How does a binder grip a surface where greasy side chains sit among charged ones? It has to cover the hydrocarbon while leaving the charges with partners or water. That is the problem for this nanobody and its target, a bacterial BrnT family toxin.

Target: MAGELDWEAALVWVDDRFEYNETRMIALAPKTEILYYVAFVDRGDVRRIISLRRANRREVKHYVENL

Starting nanobody: QVQLQESGGGLVQAGGSLRLSCAASGGSSSAFYDAWFRQAPGKAREFAAGIMRDDSPGDYEDSVKGRFTISRDNAKNTMYLQMNSLKPEDTAVYYCAAFYFSSSSSSGSSRVDNYWGKGTQVTVSS

All structures and binding changes here come from a model's assessment of each interface, not from measurement. Numbering is sequential along each chain, not an antibody scheme. Each round mutates the nanobody's running best, in its binding loops, CDR1 to CDR3.

## Round 1: CDR3

What does Gly108 to Asn do?

Prediction: Binding is essentially unchanged, and the mutation is not kept. Glycine only grazes toxin Glu8, and asparagine finds no steady partner. At toxin Asp6, a backbone hydrogen bond from binder Ser110 appears as binder Arg111's salt bridge disappears, perhaps an even trade.

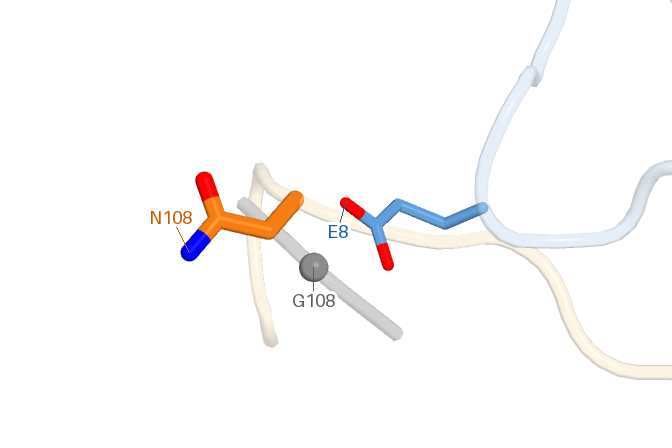
Gly108 to Asn near toxin Glu8, with the old side chain gray, the new orange and target residues blue. In every panel, a dashed line is a polar contact in that particular model; some don't hold up in repeat predictions, and the text doesn't count them.

## Round 2: CDR2

How do Met52 to Val and Pro57 to Gly fare together?

Prediction: Binding improves, making this the running best. Valine keeps methionine's packing against toxin Arg57 and Val60, while binder position 57 stays peripheral. The salt bridge to toxin Arg57 passes from binder Asp59 to Asp55, and binder Phe101 reaches toxin Tyr63. The loop may settle better, though neither mutation can be credited alone.

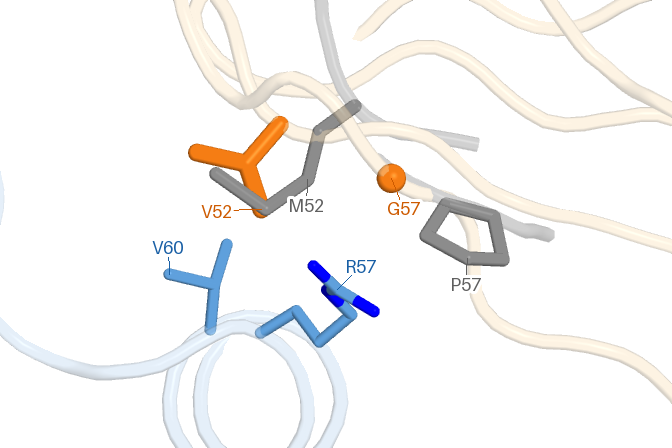
Met52 to Val and Pro57 to Gly, with toxin Arg57 and Val60.

## Round 3: CDR2 and CDR3

What about Asp59 to Asn with Ser103 to Tyr?

Prediction: The pair is expected to help, and both carry forward. Aspartate lies against toxin Arg57; neutral asparagine also reaches Lys61. Neither serine nor tyrosine at 103 makes steady contact, and the two mutations' contributions cannot be separated.

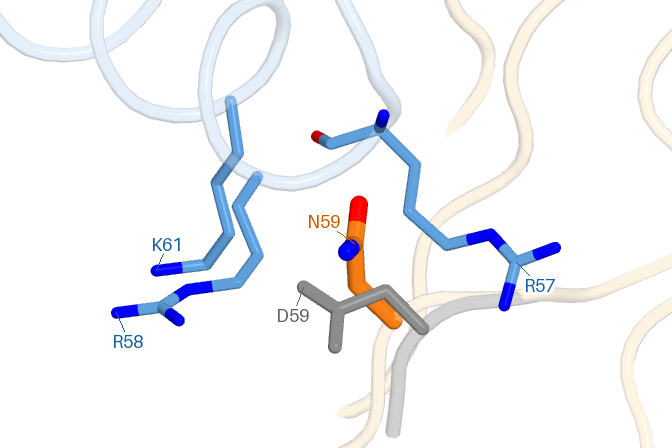
Asp59 to Asn beside toxin Arg57, Arg58 and Lys61.

## Round 4: CDR3

What happens with Phe101 to Leu?

Prediction: Binding is sharply reduced. Phenylalanine rests on toxin Pro30, Glu33 and Tyr63, whereas the leucine variant cannot be placed reliably. Hydrophobicity alone seems insufficient here.

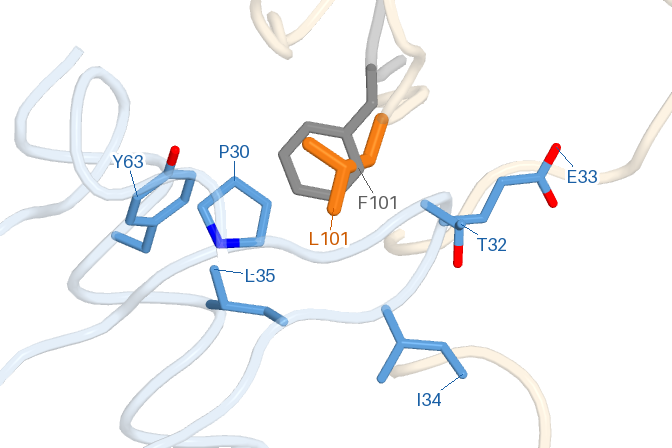
Phe101 to Leu among toxin Pro30, Glu33, Leu35 and Tyr63.

## Round 5: CDR1 and CDR2

How do Phe32 to Met and Asp54 to Trp perform?

Prediction: Together they are expected to hurt badly. Unlike aspartate, tryptophan packs extensively, against toxin Ile34, Leu35, Arg54 and Val60. But methionine gives up phenylalanine's seat on toxin Val60, Tyr63 and Val64. That loss may outweigh the gain, though either mutation could be responsible.

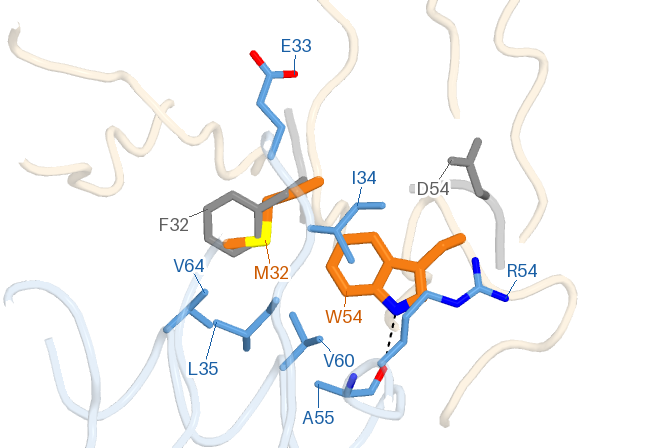
Phe32 to Met and Asp54 to Trp, with toxin Leu35, Arg54, Val60 and Val64.

## Round 6: CDR1 and CDR3

What follows from Tyr33 to Lys plus Phe99 to Leu?

Prediction: Binding falls steeply, and no dependable complex emerges. Both original rings touch toxin Val64, with tyrosine also covering Val60 and Lys61. Lysine would put positive charge beside those valines and another lysine, a plausible but unisolated cause.

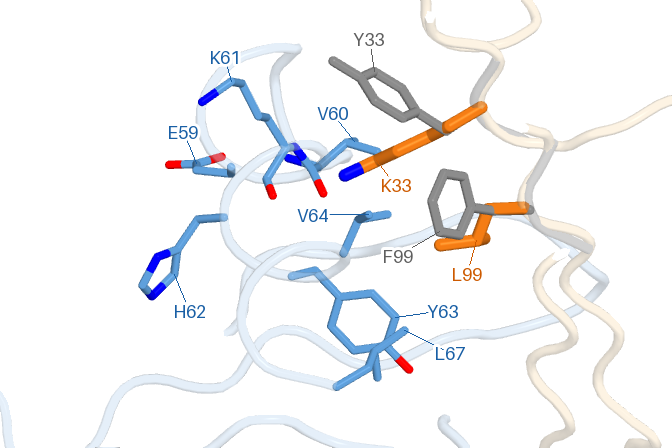
Tyr33 to Lys and Phe99 to Leu, overlaid on the earlier pose near toxin Val60, Lys61 and Val64.

## Round 7: CDR2 and CDR3

What do Gly58 to Ser and Phe99 to Trp bring?

Prediction: Binding holds about level, so the running best stays. Tryptophan packs against toxin Val64 as phenylalanine does, suggesting room for a larger ring. Serine's backbone gains a hydrogen bond to toxin Arg57, while binder Asp55 loses its salt bridge there.

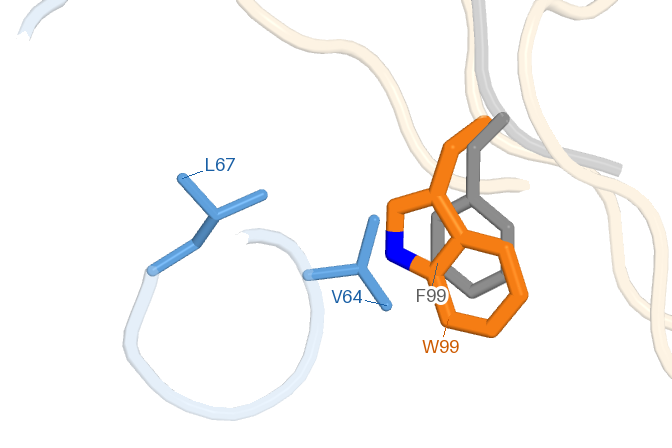
Phe99 to Trp beside toxin Val64 and Leu67.

## Round 8: CDR3

How does Phe101 to Met combine with Ser109 to Tyr?

Prediction: A large loss of binding results. The originals touch toxin Pro30, Glu33 and Tyr63 (Phe101) and Glu8 (Ser109), but the variant has no trustworthy placement. Losing the ring at 101 could suffice, judging by round 4.

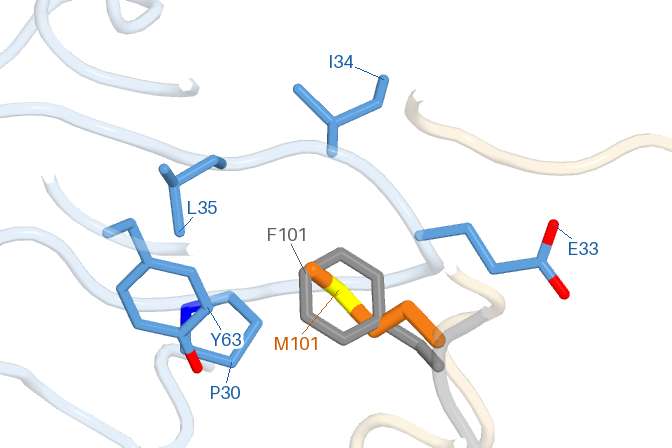
Phe101 to Met near toxin Pro30, Glu33 and Tyr63.

## Round 9: CDR2

What is the effect of Gly58 to Pro?

Prediction: Binding is greatly reduced. The backbone gains a hydrogen bond to toxin Arg57 and binder Asp55 loses its salt bridge, but round 7 tolerates that same exchange. Binder Val112 also leaves toxin Tyr63. Proline's restricted backbone may distort a loop that accepts glycine or serine.

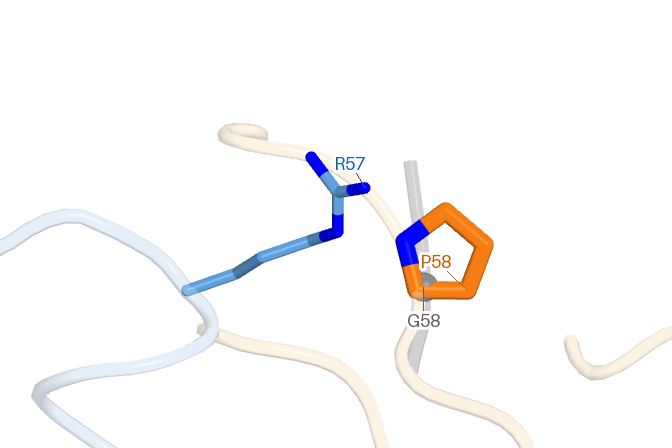
Gly58 to Pro beside toxin Arg57.

## Round 10: CDR3

And Val112 to Pro?

Prediction: Improved binding makes this the running best. Proline keeps valine's contact with toxin Leu67 but not Tyr63, and binder Ser110 loses a hydrogen bond to toxin Asp6. The contacts do not explain the gain; proline may steady a useful loop shape.

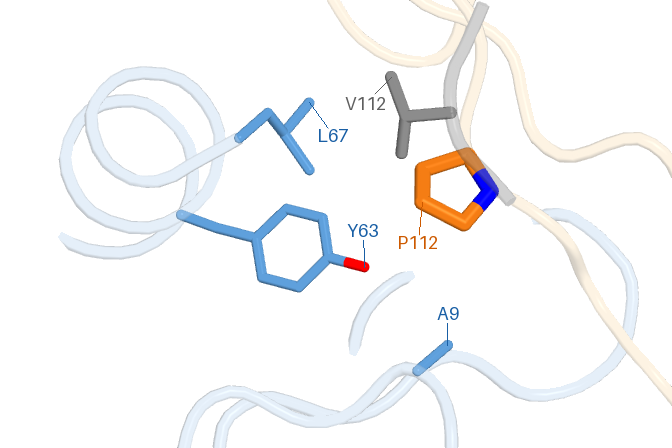
Val112 to Pro with toxin Ala9, Tyr63 and Leu67.

## Round 11: CDR3

How does Phe101 to Leu fare alongside Pro112?

Prediction: Binding is reduced. Leucine keeps toxin Pro30 and Glu33 and picks up Ile34, but loses Leu35 and Tyr63. It seems unable to span the patch as the ring does.

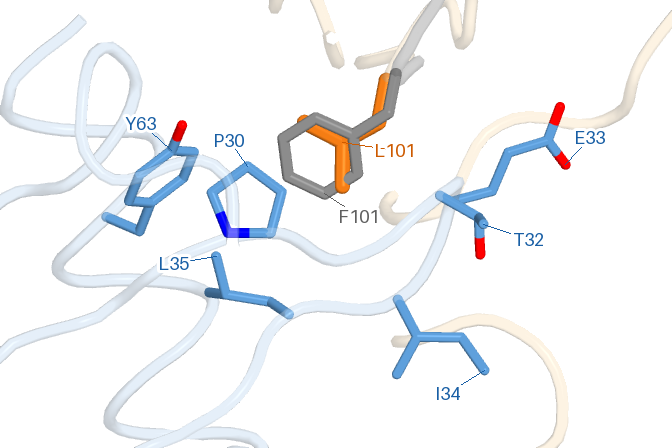
Phe101 to Leu with toxin Pro30, Ile34, Leu35 and Tyr63.

## Round 12: CDR3

What if Phe101 to Leu comes with Ser110 to Thr?

Prediction: Binding drops heavily. Leucine again misses toxin Leu35 and Tyr63, while threonine preserves serine's contacts with toxin Asp6, Pro30 and Thr32. Binder Asn59 loses its hydrogen bond to toxin Arg57's backbone. Comparison with round 11 suggests threonine adds a cost that its own contacts do not explain.

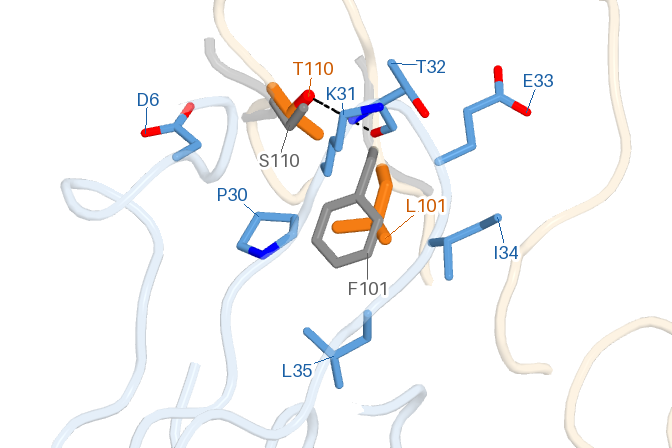
Phe101 to Leu and Ser110 to Thr near toxin Asp6, Pro30 and Thr32.

## Round 13: CDR2

What does Asn59 to Thr change?

Prediction: It is expected to hurt. Asparagine packs against toxin Arg57 and Lys61 and hydrogen-bonds to Arg57's backbone; threonine retains only Lys61. It is probably too short, and new Arg57 contacts from binder Asp55 and Gly57 apparently cannot compensate.

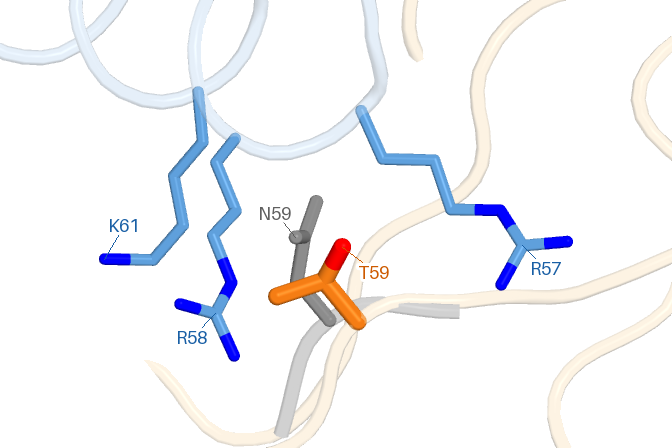
Asn59 to Thr beside toxin Arg57 and Lys61.

## Round 14: CDR3

Where does Ser110 to Leu lead?

Prediction: Binding weakens. Leucine keeps the backbone bond to toxin Asp6 and packs against Asp6, Pro30 and Thr32, but cannot make serine's hydrogen bond to Thr32's backbone. A small polar side chain seems to suit this spot better.

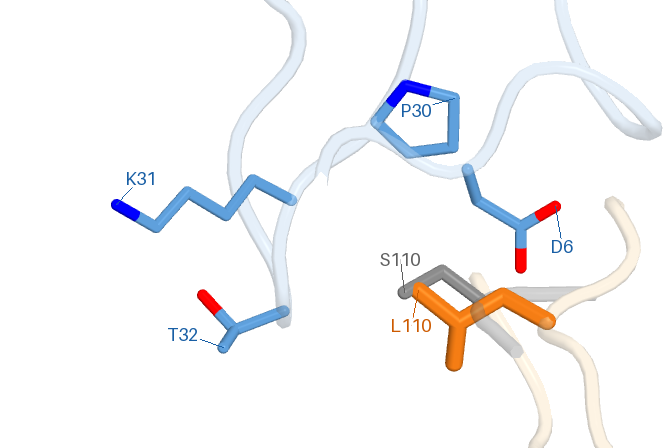
Ser110 to Leu with toxin Asp6, Pro30 and Thr32.

## Round 15: CDR3

How about Phe101 to Ile?

Prediction: Binding is much reduced. Isoleucine holds toxin Pro30 and Glu33 but loses Leu35 and Tyr63, probably lacking the ring's reach.

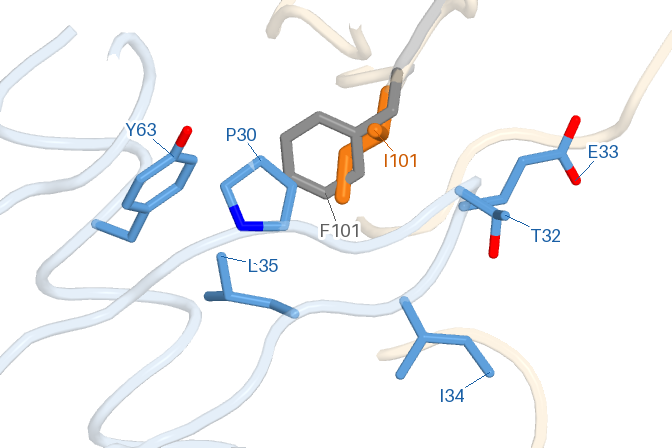
Phe101 to Ile among toxin Pro30, Glu33, Leu35 and Tyr63.

## Round 16: CDR3

What comes of Phe101 to Ile with Tyr103 to Gln?

Prediction: The pair is expected to hurt considerably. Isoleucine retains only toxin Pro30, and glutamine merely brushes toxin Thr32, where tyrosine packs in the running best. Isoleucine alone already brings a large loss, leaving glutamine's share unclear.

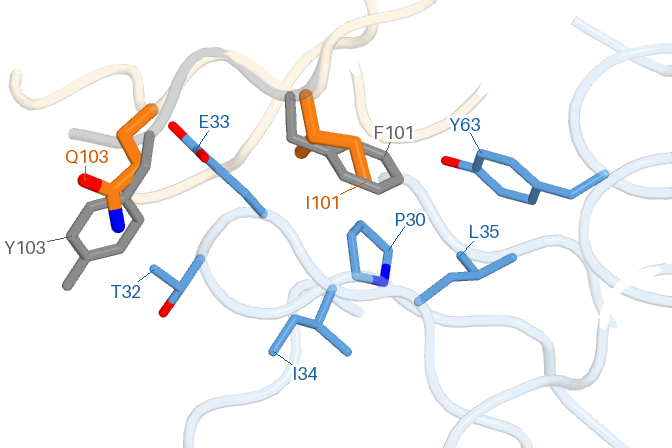
Phe101 to Ile and Tyr103 to Gln near toxin Pro30 and Thr32.

## Round 17: CDR2

What does Asp55 to Phe do?

Prediction: Binding is about the same, and the mutation is not kept. A salt bridge to toxin Arg57 gives way to packing on toxin Arg54, Asn56 and Arg57, and binder Gly58 gains a backbone bond to Arg57. These apparently substitute for the charge pair.

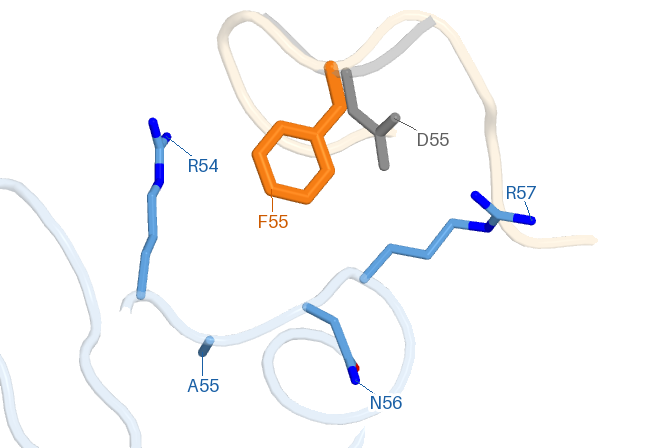
Asp55 to Phe beside toxin Arg54, Asn56 and Arg57.

## Round 18: CDR3

What happens with Phe101 to Ser?

Prediction: Binding falls sharply, with no reliable pose. Small, polar serine presumably cannot cover toxin Pro30, Glu33, Leu35 and Tyr63 as phenylalanine does.

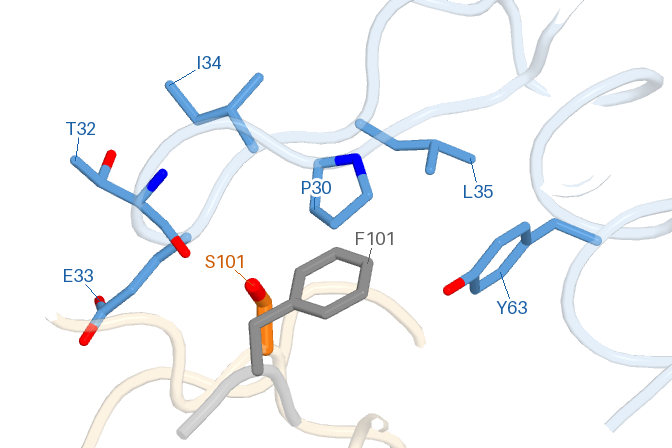
Phe101 to Ser, overlaid on the earlier pose near toxin Pro30, Leu35 and Tyr63.

## What this target wants

The overall best comes from round 10 and carries Val52, Gly57, Asn59, Tyr103 and Pro112. Its predicted binding is much improved over the start, with moderate confidence in the interface.

Final nanobody: QVQLQESGGGLVQAGGSLRLSCAASGGSSSAFYDAWFRQAPGKAREFAAGIVRDDSGGNYEDSVKGRFTISRDNAKNTMYLQMNSLKPEDTAVYYCAAFYFSYSSSSGSSRPDNYWGKGTQVTVSS

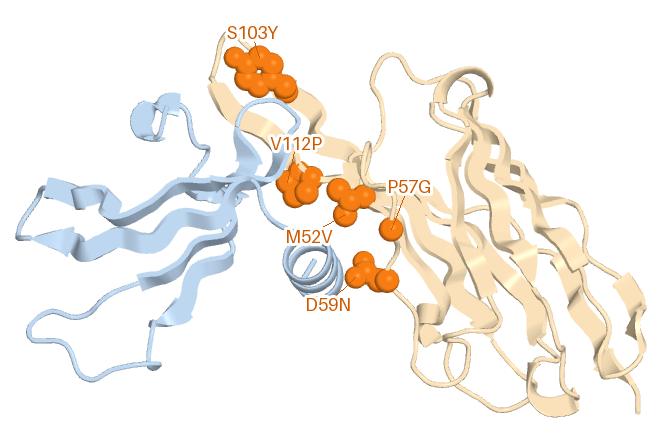
The final complex, with the toxin pale blue, the nanobody pale orange and mutated side chains as orange spheres.

The predictions favor an aromatic core. Binder Phe101, spanning toxin Pro30 to Tyr63, is the clearest case: every replacement tried does worse. Binder Phe32, Tyr33 and Phe99 cover the toxin helix around Val64 and look worth keeping aromatic, although they are only tested in paired mutations.

Around that core, the predictions favor binder Asn59 and Ser110, whose side chains hydrogen-bond to the toxin's backbone, and Pro112 against toxin Leu67. Binder position 55 accepts either aspartate or phenylalanine. They disfavor smaller or nonaromatic side chains at 101, proline at 58, threonine at 59 and added bulk at 110.